The target is a putative MerR family transcriptional regulator. Its binding site spans helices and an adjoining loop, with hydrophobic side chains beside several arginines. The binder is a nanobody, whose antigen-binding loops are called CDR1, CDR2 and CDR3.

Target sequence: MANRDGAGRRLYAISVVAELVGTGQQNIRLYERRGLLTPERTDGGTRQYSESDLAVLRRIAELLDEGLNLAGVAKVLELEMDNARLRRQLQRARGRGASPGDGGSPQDSARAGHNDGDRPAEPTSEDVGT

Starting nanobody: QVQLQESGGGLVQPGGSLRLSCAASGSTSFITQMGWYRQAPGKQRELVAAINMFGSARYADSVKGRFTISRDNAKNTVYLQMNSLKPEDTAVYYCTATDVEEDVRYWGQGTQVTVSS

Predicted complex (target, then binder):
Amino acid sequence: MANRDGAGRRLYAISVVAELVGTGQQNIRLYERRGLLTPERTDGGTRQYSESDLAVLRRIAELLDEGLNLAGVAKVLELEMDNARLRRQLQRARGRGASPGDGGSPQDSARAGHNDGDRPAEPTSEDVGT
Amino acid sequence: QVQLQESGGGLVQPGGSLRLSCAASGSTSFITQMGWYRQAPGKQRELVAAINMFGSARYADSVKGRFTISRDNAKNTVYLQMNSLKPEDTAVYYCTATDVEEDVRYWGQGTQVTVSS
């Protein structure tokens, strides 16, 4: 079951996210200590996890199962976020730029194939106008 | 292996503002979280704010709404904007960085913040 924060987003207790991901609570605390998660806390200090945190936890578990250590997991997560940001920037540039040259735009970068790994777009503040 | 260089501390009146900076150098490739702790005389060191490599931040209850942590990954630098400062914010502020590969936290030498009328 989930609680909600002041913005209405669902928040989960550590026991709930541990069960949903299939990862022990001690491992989730380890990932926080290693800087891969920064969950919200209640006034009493109890950890609360967002949907975004849950998605990160699931991705960590997948990457560990593929044989990466946590340092490798951190790098893959960083690269996946950068890739998603760059893909969105490219799509915006193509939509804005409406080919001024008519001579056959080559099939260049539109097929990144990362439509399944597109995790939280909100943090890319650079995509929102200044 | 990682050096942390703090700056921006000083003396300020209650209600005033300061901005702390901390640059990390050395073997910084696996730093995931940076942050600030503080220690007042006679008290234990406590977390003030932390920010991970994705920009998610956490704050001590005592500073929520007054302090803002931010990070420039290209410069390996973390900042702490401290507004509405109170005498109880007087402390030595320490920069920290967490290395996920070594499971170690690096510490700066500290910068004094004094809030006094």

Nothing here is measured: structures and binding outcomes alike are computational predictions. Residues are numbered sequentially along each chain, not by an antibody scheme. Every edit is made in the binder, starting from the best design so far, called the parent.

## Design 1

Problem: Would Thr98→Asp in CDR3 tighten or loosen the grip on the target?

Solution: Loosen it, by prediction. Thr98 rests against target Arg34. Aspartate might seem a natural partner for arginine, yet this variant cannot be placed reliably on the target. The parent stays.

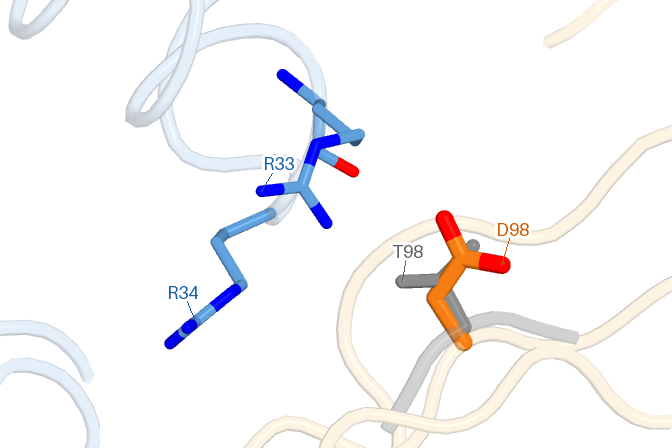
Thr98→Asp beside target Arg33 and Arg34, with the old side chain gray, the new one orange and target residues blue. Throughout, dashed lines are the polar contacts of just the one model drawn; the description keeps to bonds found in a majority of the models.

## Design 2

Problem: Does Ala57→Thr + Asp103→Pro show enhanced affinity over the parent?

Solution: Yes, predicted affinity is greatly enhanced. In CDR3, Asp103 forms salt bridges with target Arg33 and Arg34, whereas proline only grazes Arg34. Position 57 in CDR2 brushes target Thr38 either way. The binder shifts, bringing its Met53 against target Glu78 and its Val100 against target Ala74. The new fit may outweigh the lost salt bridges, though neither edit can be credited alone. Both carry forward.

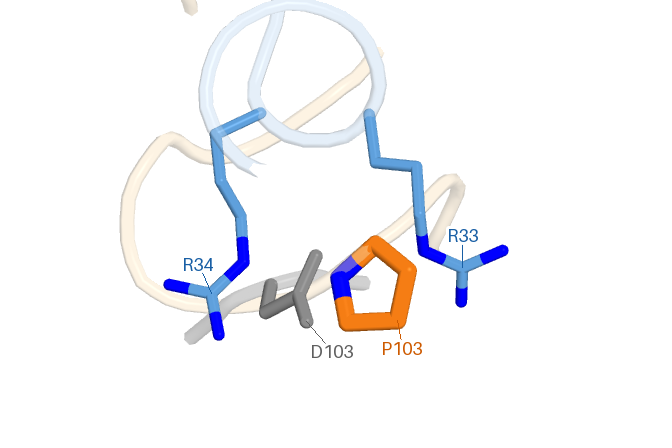
Asp103→Pro beside target Arg33 and Arg34.

## Design 3

Problem: If we swap in Thr98→Ile, does the binder hold on any differently?

Solution: Yes, it is predicted to hold on better. The pose adjusts, with isoleucine lying against target Arg34 as threonine does. Given the aspartate result, this position probably favors a hydrophobic partner for the arginine's carbon chain. Ile98 is kept.

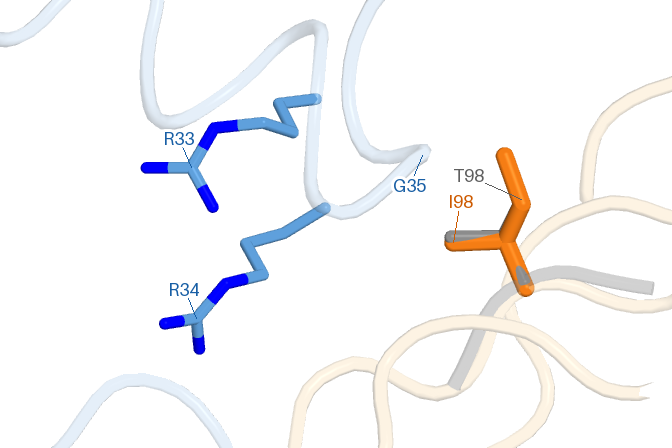
Thr98→Ile with target Arg33, Arg34 and Gly35.

## Design 4

Problem: Would Val100→Trp in CDR3 tighten or loosen the grip?

Solution: Loosen it sharply, in the model. Both residues make a backbone hydrogen bond to target Arg34 and touch Leu70 and Ala71. Tryptophan trades target Ala74 for packing against Arg34 and Leu36, but the binder moves, breaking hydrogen bonds from its Ser29 and Gln33 to target Lys75 and Thr38, respectively. The ring seems too bulky, and Val100 stays.

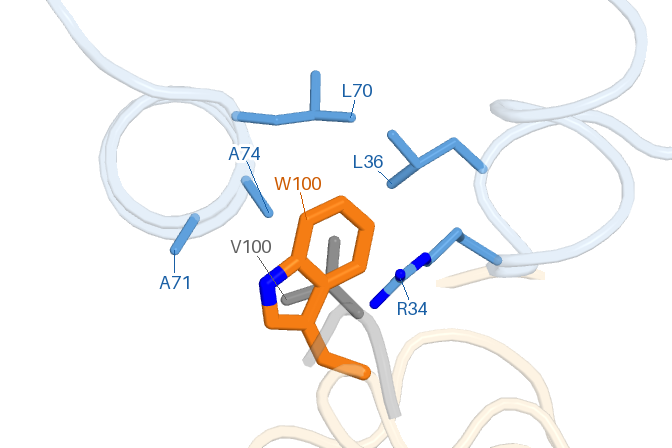
Val100→Trp among target Arg34, Leu36, Leu70, Ala71 and Ala74.

## Design 5

Problem: Does Phe54→Glu + Ile98→Lys enhance affinity over the parent?

Solution: No, predicted affinity is greatly diminished, and no dependable pose emerges. In the parent, Phe54 of CDR2 covers target Val56, Leu77 and Met81, while Ile98 meets target Arg34. Charge on that hydrophobic patch could hurt, as could lysine beside arginine. Neither edit is kept.

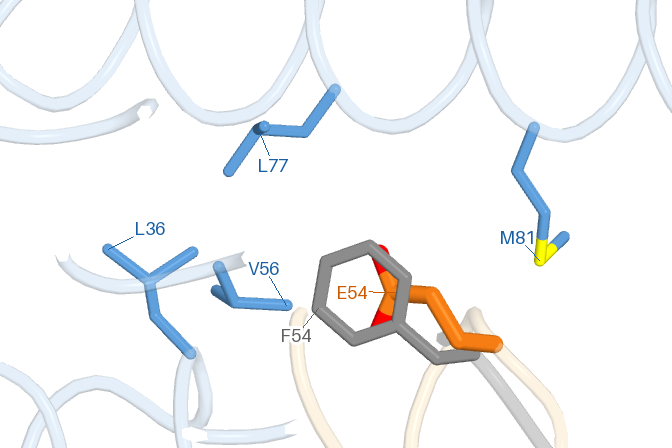
Phe54→Glu with target Leu36, Val56, Leu77 and Met81.

## Design 6

Problem: With Met53→Arg + Arg58→Asn in CDR2, does the binder hold on any differently?

Solution: Yes, its predicted hold is far weaker, and its placement is uncertain. The parent's Met53 nestles against target Ala74, Leu77 and Glu78, and its Arg58 touches target Thr38. Arginine may suit methionine's largely nonpolar surroundings poorly, but the edits are not tested separately. Both are dropped.

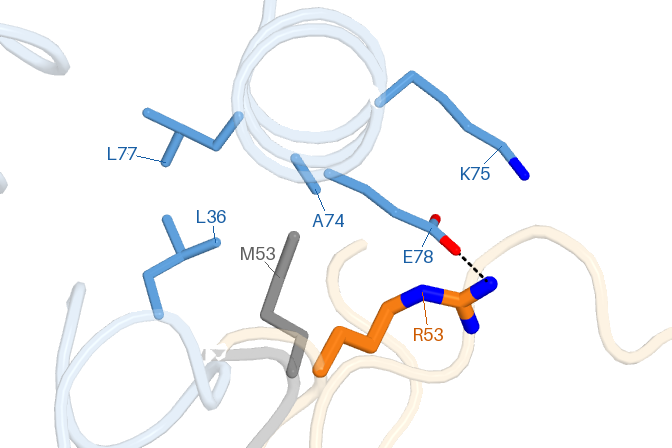
Met53→Arg near target Leu36, Ala74, Leu77 and Glu78.

## Design 7

Problem: Would Ile98→Glu + Glu101→Trp in CDR3 tighten or loosen the grip?

Solution: Loosen it greatly, by prediction. In the parent these positions touch target Arg34 and Ala71, respectively; the variant finds no convincing pose. Glutamate at 98 echoes the earlier aspartate, although tryptophan's bulk could also be responsible. The parent stands.

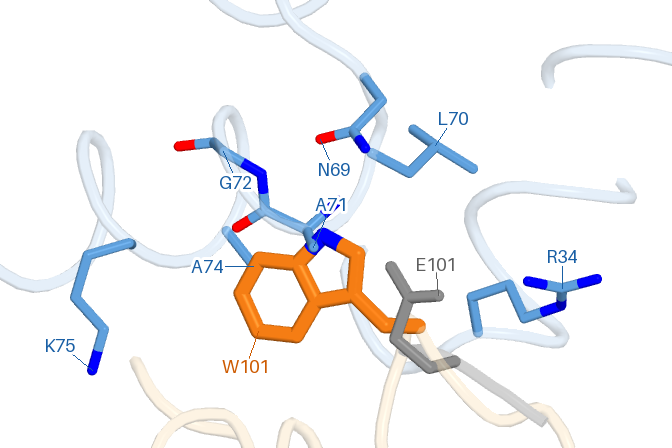
Glu101→Trp near target Arg34, Leu70, Ala71 and Lys75.

## Design 8

Problem: Does Asn52→Glu in CDR2 show enhanced affinity over the parent?

Solution: No, computed affinity is comparable. Glutamate keeps asparagine's contact with target Thr38 but loses its hydrogen bond. As the pose shifts, binder Ser29 and Gln33 also lose hydrogen bonds, while binder Phe30 gains contact with target Ala74 and Glu78, perhaps compensating. Asn52 stays.

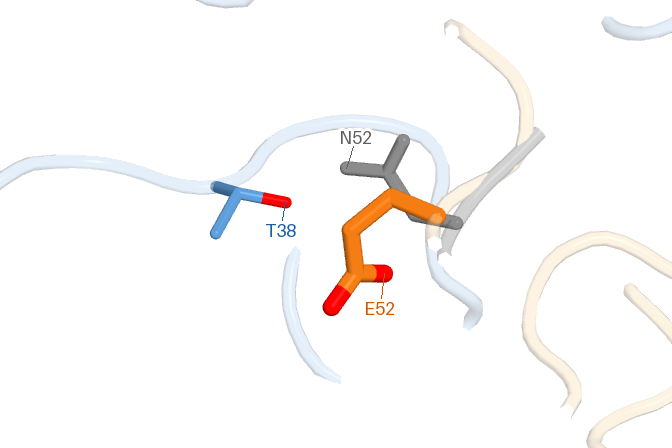
Asn52→Glu beside target Thr38.

## Design 9

Problem: If we swap in Glu101→Gln, does the hold change?

Solution: Yes, the binder is expected to hold on better. Both side chains lean on target Ala71, so the contacts do not explain the gain. A neutral amide may be easier to accommodate there than a charge. Gln101 carries forward.

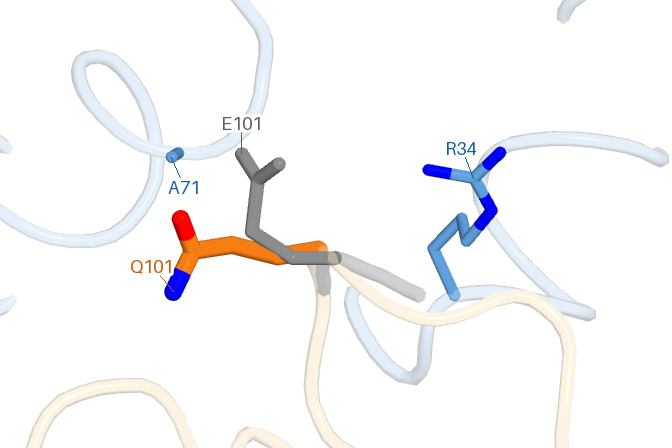
Glu101→Gln with target Arg34 and Ala71.

## Design 10

Problem: Would Asn52→Asp tighten or loosen the grip?

Solution: Likely neither, the model suggests. Similar in size to asparagine, aspartate keeps the hydrogen bond to target Thr38 and also bonds to its backbone, while binder Met53 loses touch with target Ala74. The parent is retained.

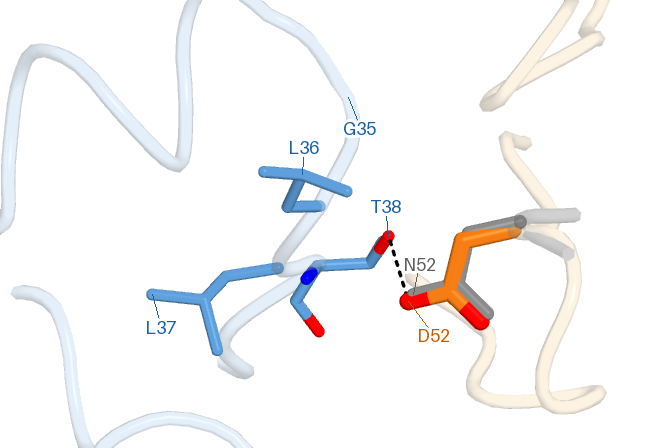
Asn52→Asp along target Gly35, Leu36, Leu37 and Thr38.

## Design 11

Problem: Does Gln101→Glu + Arg105→Leu in CDR3 enhance affinity?

Solution: No, predicted affinity is comparable. Position 101 still touches target Ala71, and neither residue at 105 makes lasting contact. Binder Gln33 and Asn52 gain packing against target Gly35 and Thr38, respectively. Leu105 might indirectly offset the return to glutamate, but it is not tested alone. Neither edit is kept.

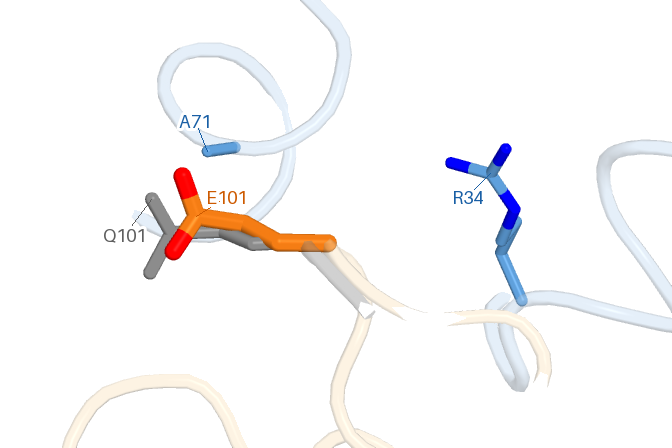
Gln101→Glu with target Arg34 and Ala71.

## Design 12

Problem: With Ser56→Gly + Arg58→Leu in CDR2, does the binder hold on any differently?

Solution: Not really; the modelled hold is much the same, though the pose moves. Position 56 skims target Thr38 either way. Arg58 lies against target Thr38 and the like-charged Arg41, whereas leucine only brushes Thr38 and Pro39. Reduced repulsion may balance lost packing. The parent stays.

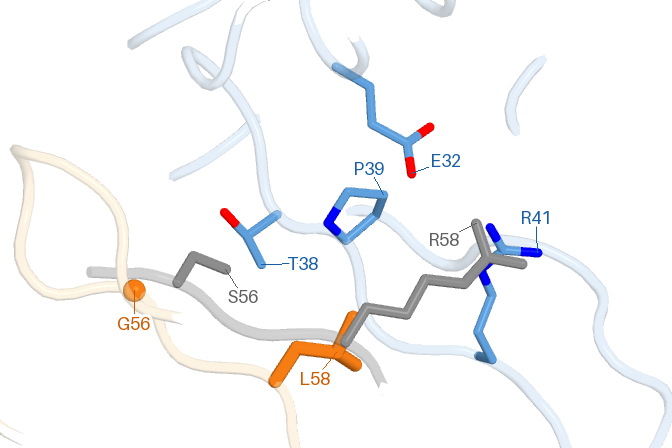
Ser56→Gly + Arg58→Leu near target Glu32, Thr38, Pro39 and Arg41.

## Design 13

Problem: Would Thr32→Glu in CDR1 tighten or loosen the grip?

Solution: Loosen it severely, by prediction, leaving no reliable pose. Binder Thr32 hydrogen-bonds to the backbone of target Arg34 and fits against Gly35 and Leu36. A longer, charged side chain without the hydroxyl probably cannot reproduce that close fit. Thr32 stays.

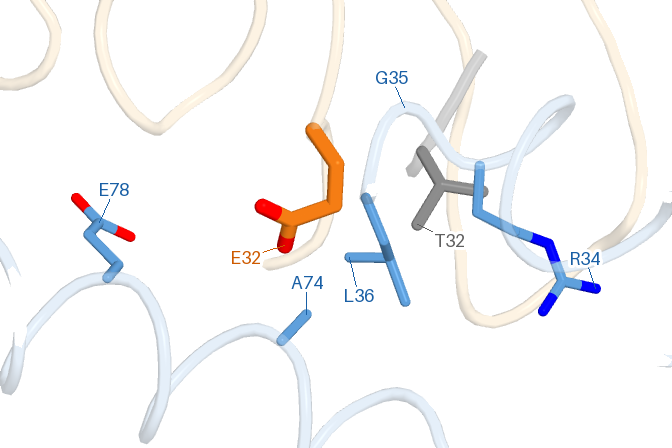
Thr32→Glu near target Arg34, Gly35 and Leu36.

## Design 14

Problem: Does Asn52→Lys show enhanced affinity over the parent?

Solution: No, computed affinity is greatly diminished. Asparagine hydrogen-bonds to target Thr38, while the lysine variant has no trustworthy placement. Since aspartate and glutamate are tolerated, positive charge or extra length is the likelier problem. The edit is discarded.

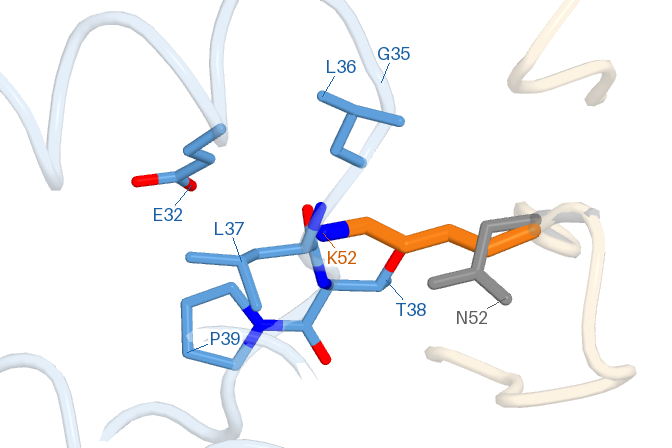
Asn52→Lys near target Glu32 and the loop from Gly35 to Pro39.

## Design 15

Problem: If we swap in Ser56→Ala + Val104→Phe, does the hold change?

Solution: Yes, the predicted hold improves. Position 56 still only grazes target Thr38, and position 104 in CDR3 makes no consistent contact before or after. Elsewhere, binder Asn52 gains packing against target Thr38, and binder Glu102 gains a backbone hydrogen bond to target Arg34. The benefit appears indirect and cannot be assigned to either edit. Both carry forward.

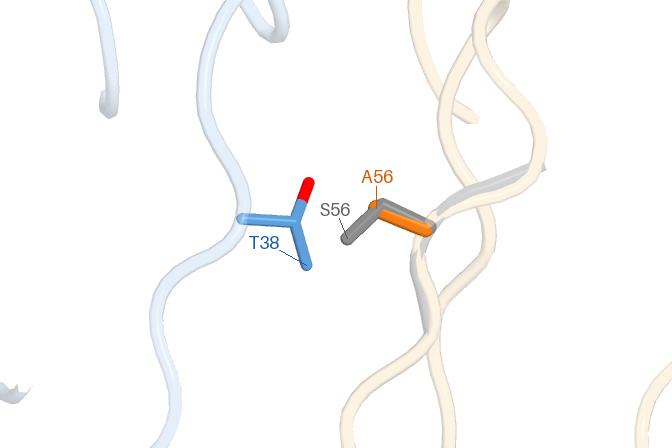
Ser56→Ala beside target Thr38.

## Design 16

Problem: Would Ala56→Ser + Gln101→Leu tighten or loosen the grip?

Solution: Loosen it, in the model. Position 56 still brushes target Thr38, and 101 still meets target Ala71, but the pose shifts. Binder Arg58 gains packing against target Thr38 as Asn52 loses it, and binder Thr32 and Phe54 part from target Leu36. These losses may explain the decline, with either edit potentially responsible. Both are dropped.

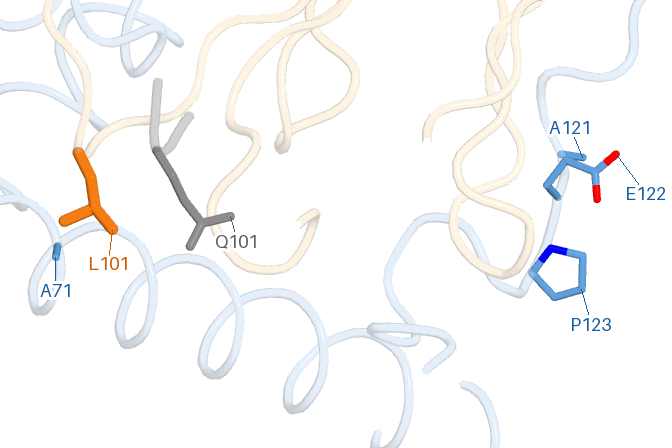
Gln101→Leu with target Ala71, Ala121, Glu122 and Pro123.

## What the target wants

The best overall is design 15, predicted to bind far better than the start, with a confidently modelled interface. It carries Ser56→Ala + Ala57→Thr + Thr98→Ile + Glu101→Gln + Asp103→Pro + Val104→Phe.

Final nanobody: QVQLQESGGGLVQPGGSLRLSCAASGSTSFITQMGWYRQAPGKQRELVAAINMFGATRYADSVKGRFTISRDNAKNTVYLQMNSLKPEDTAVYYCTAIDVQEPFRYWGQGTQVTVSS

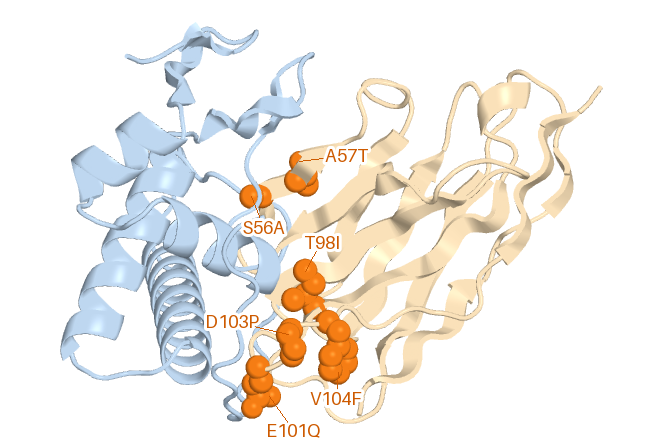
The final complex, with the target pale blue, the binder pale orange and side chains that differ from the start as orange spheres.

The predictions favor hydrophobic binder residues against the target's helices: Phe30 on Ala71 and Lys75, Met53 on Ala74 and Leu77, Phe54 on Val56, Leu77 and Met81, and a compact Val100 on Leu70, Ala71 and Ala74. Hydrogen bonds surround this core, from binder Ser29 to target Lys75, from a small Thr32 to the target's Arg34 backbone, and from Gln33 and Asn52 to target Thr38. Position 52 also accepts acidic side chains.

Around target Arg34, they favor nonpolar Ile98 and backbone hydrogen bonds from binder positions 100 and 102; the starting salt bridges from Asp103 are dispensable when Pro103 and Thr57 arrive together. Glutamine is preferred at 101, and Ala56 with Phe104 helps as a pair.

The predictions argue against aspartate at 98, tryptophan at 100, glutamate at 32 and lysine at 52. Paired edits also suggest, less directly, keeping charge away from binder positions 53, 54 and 98.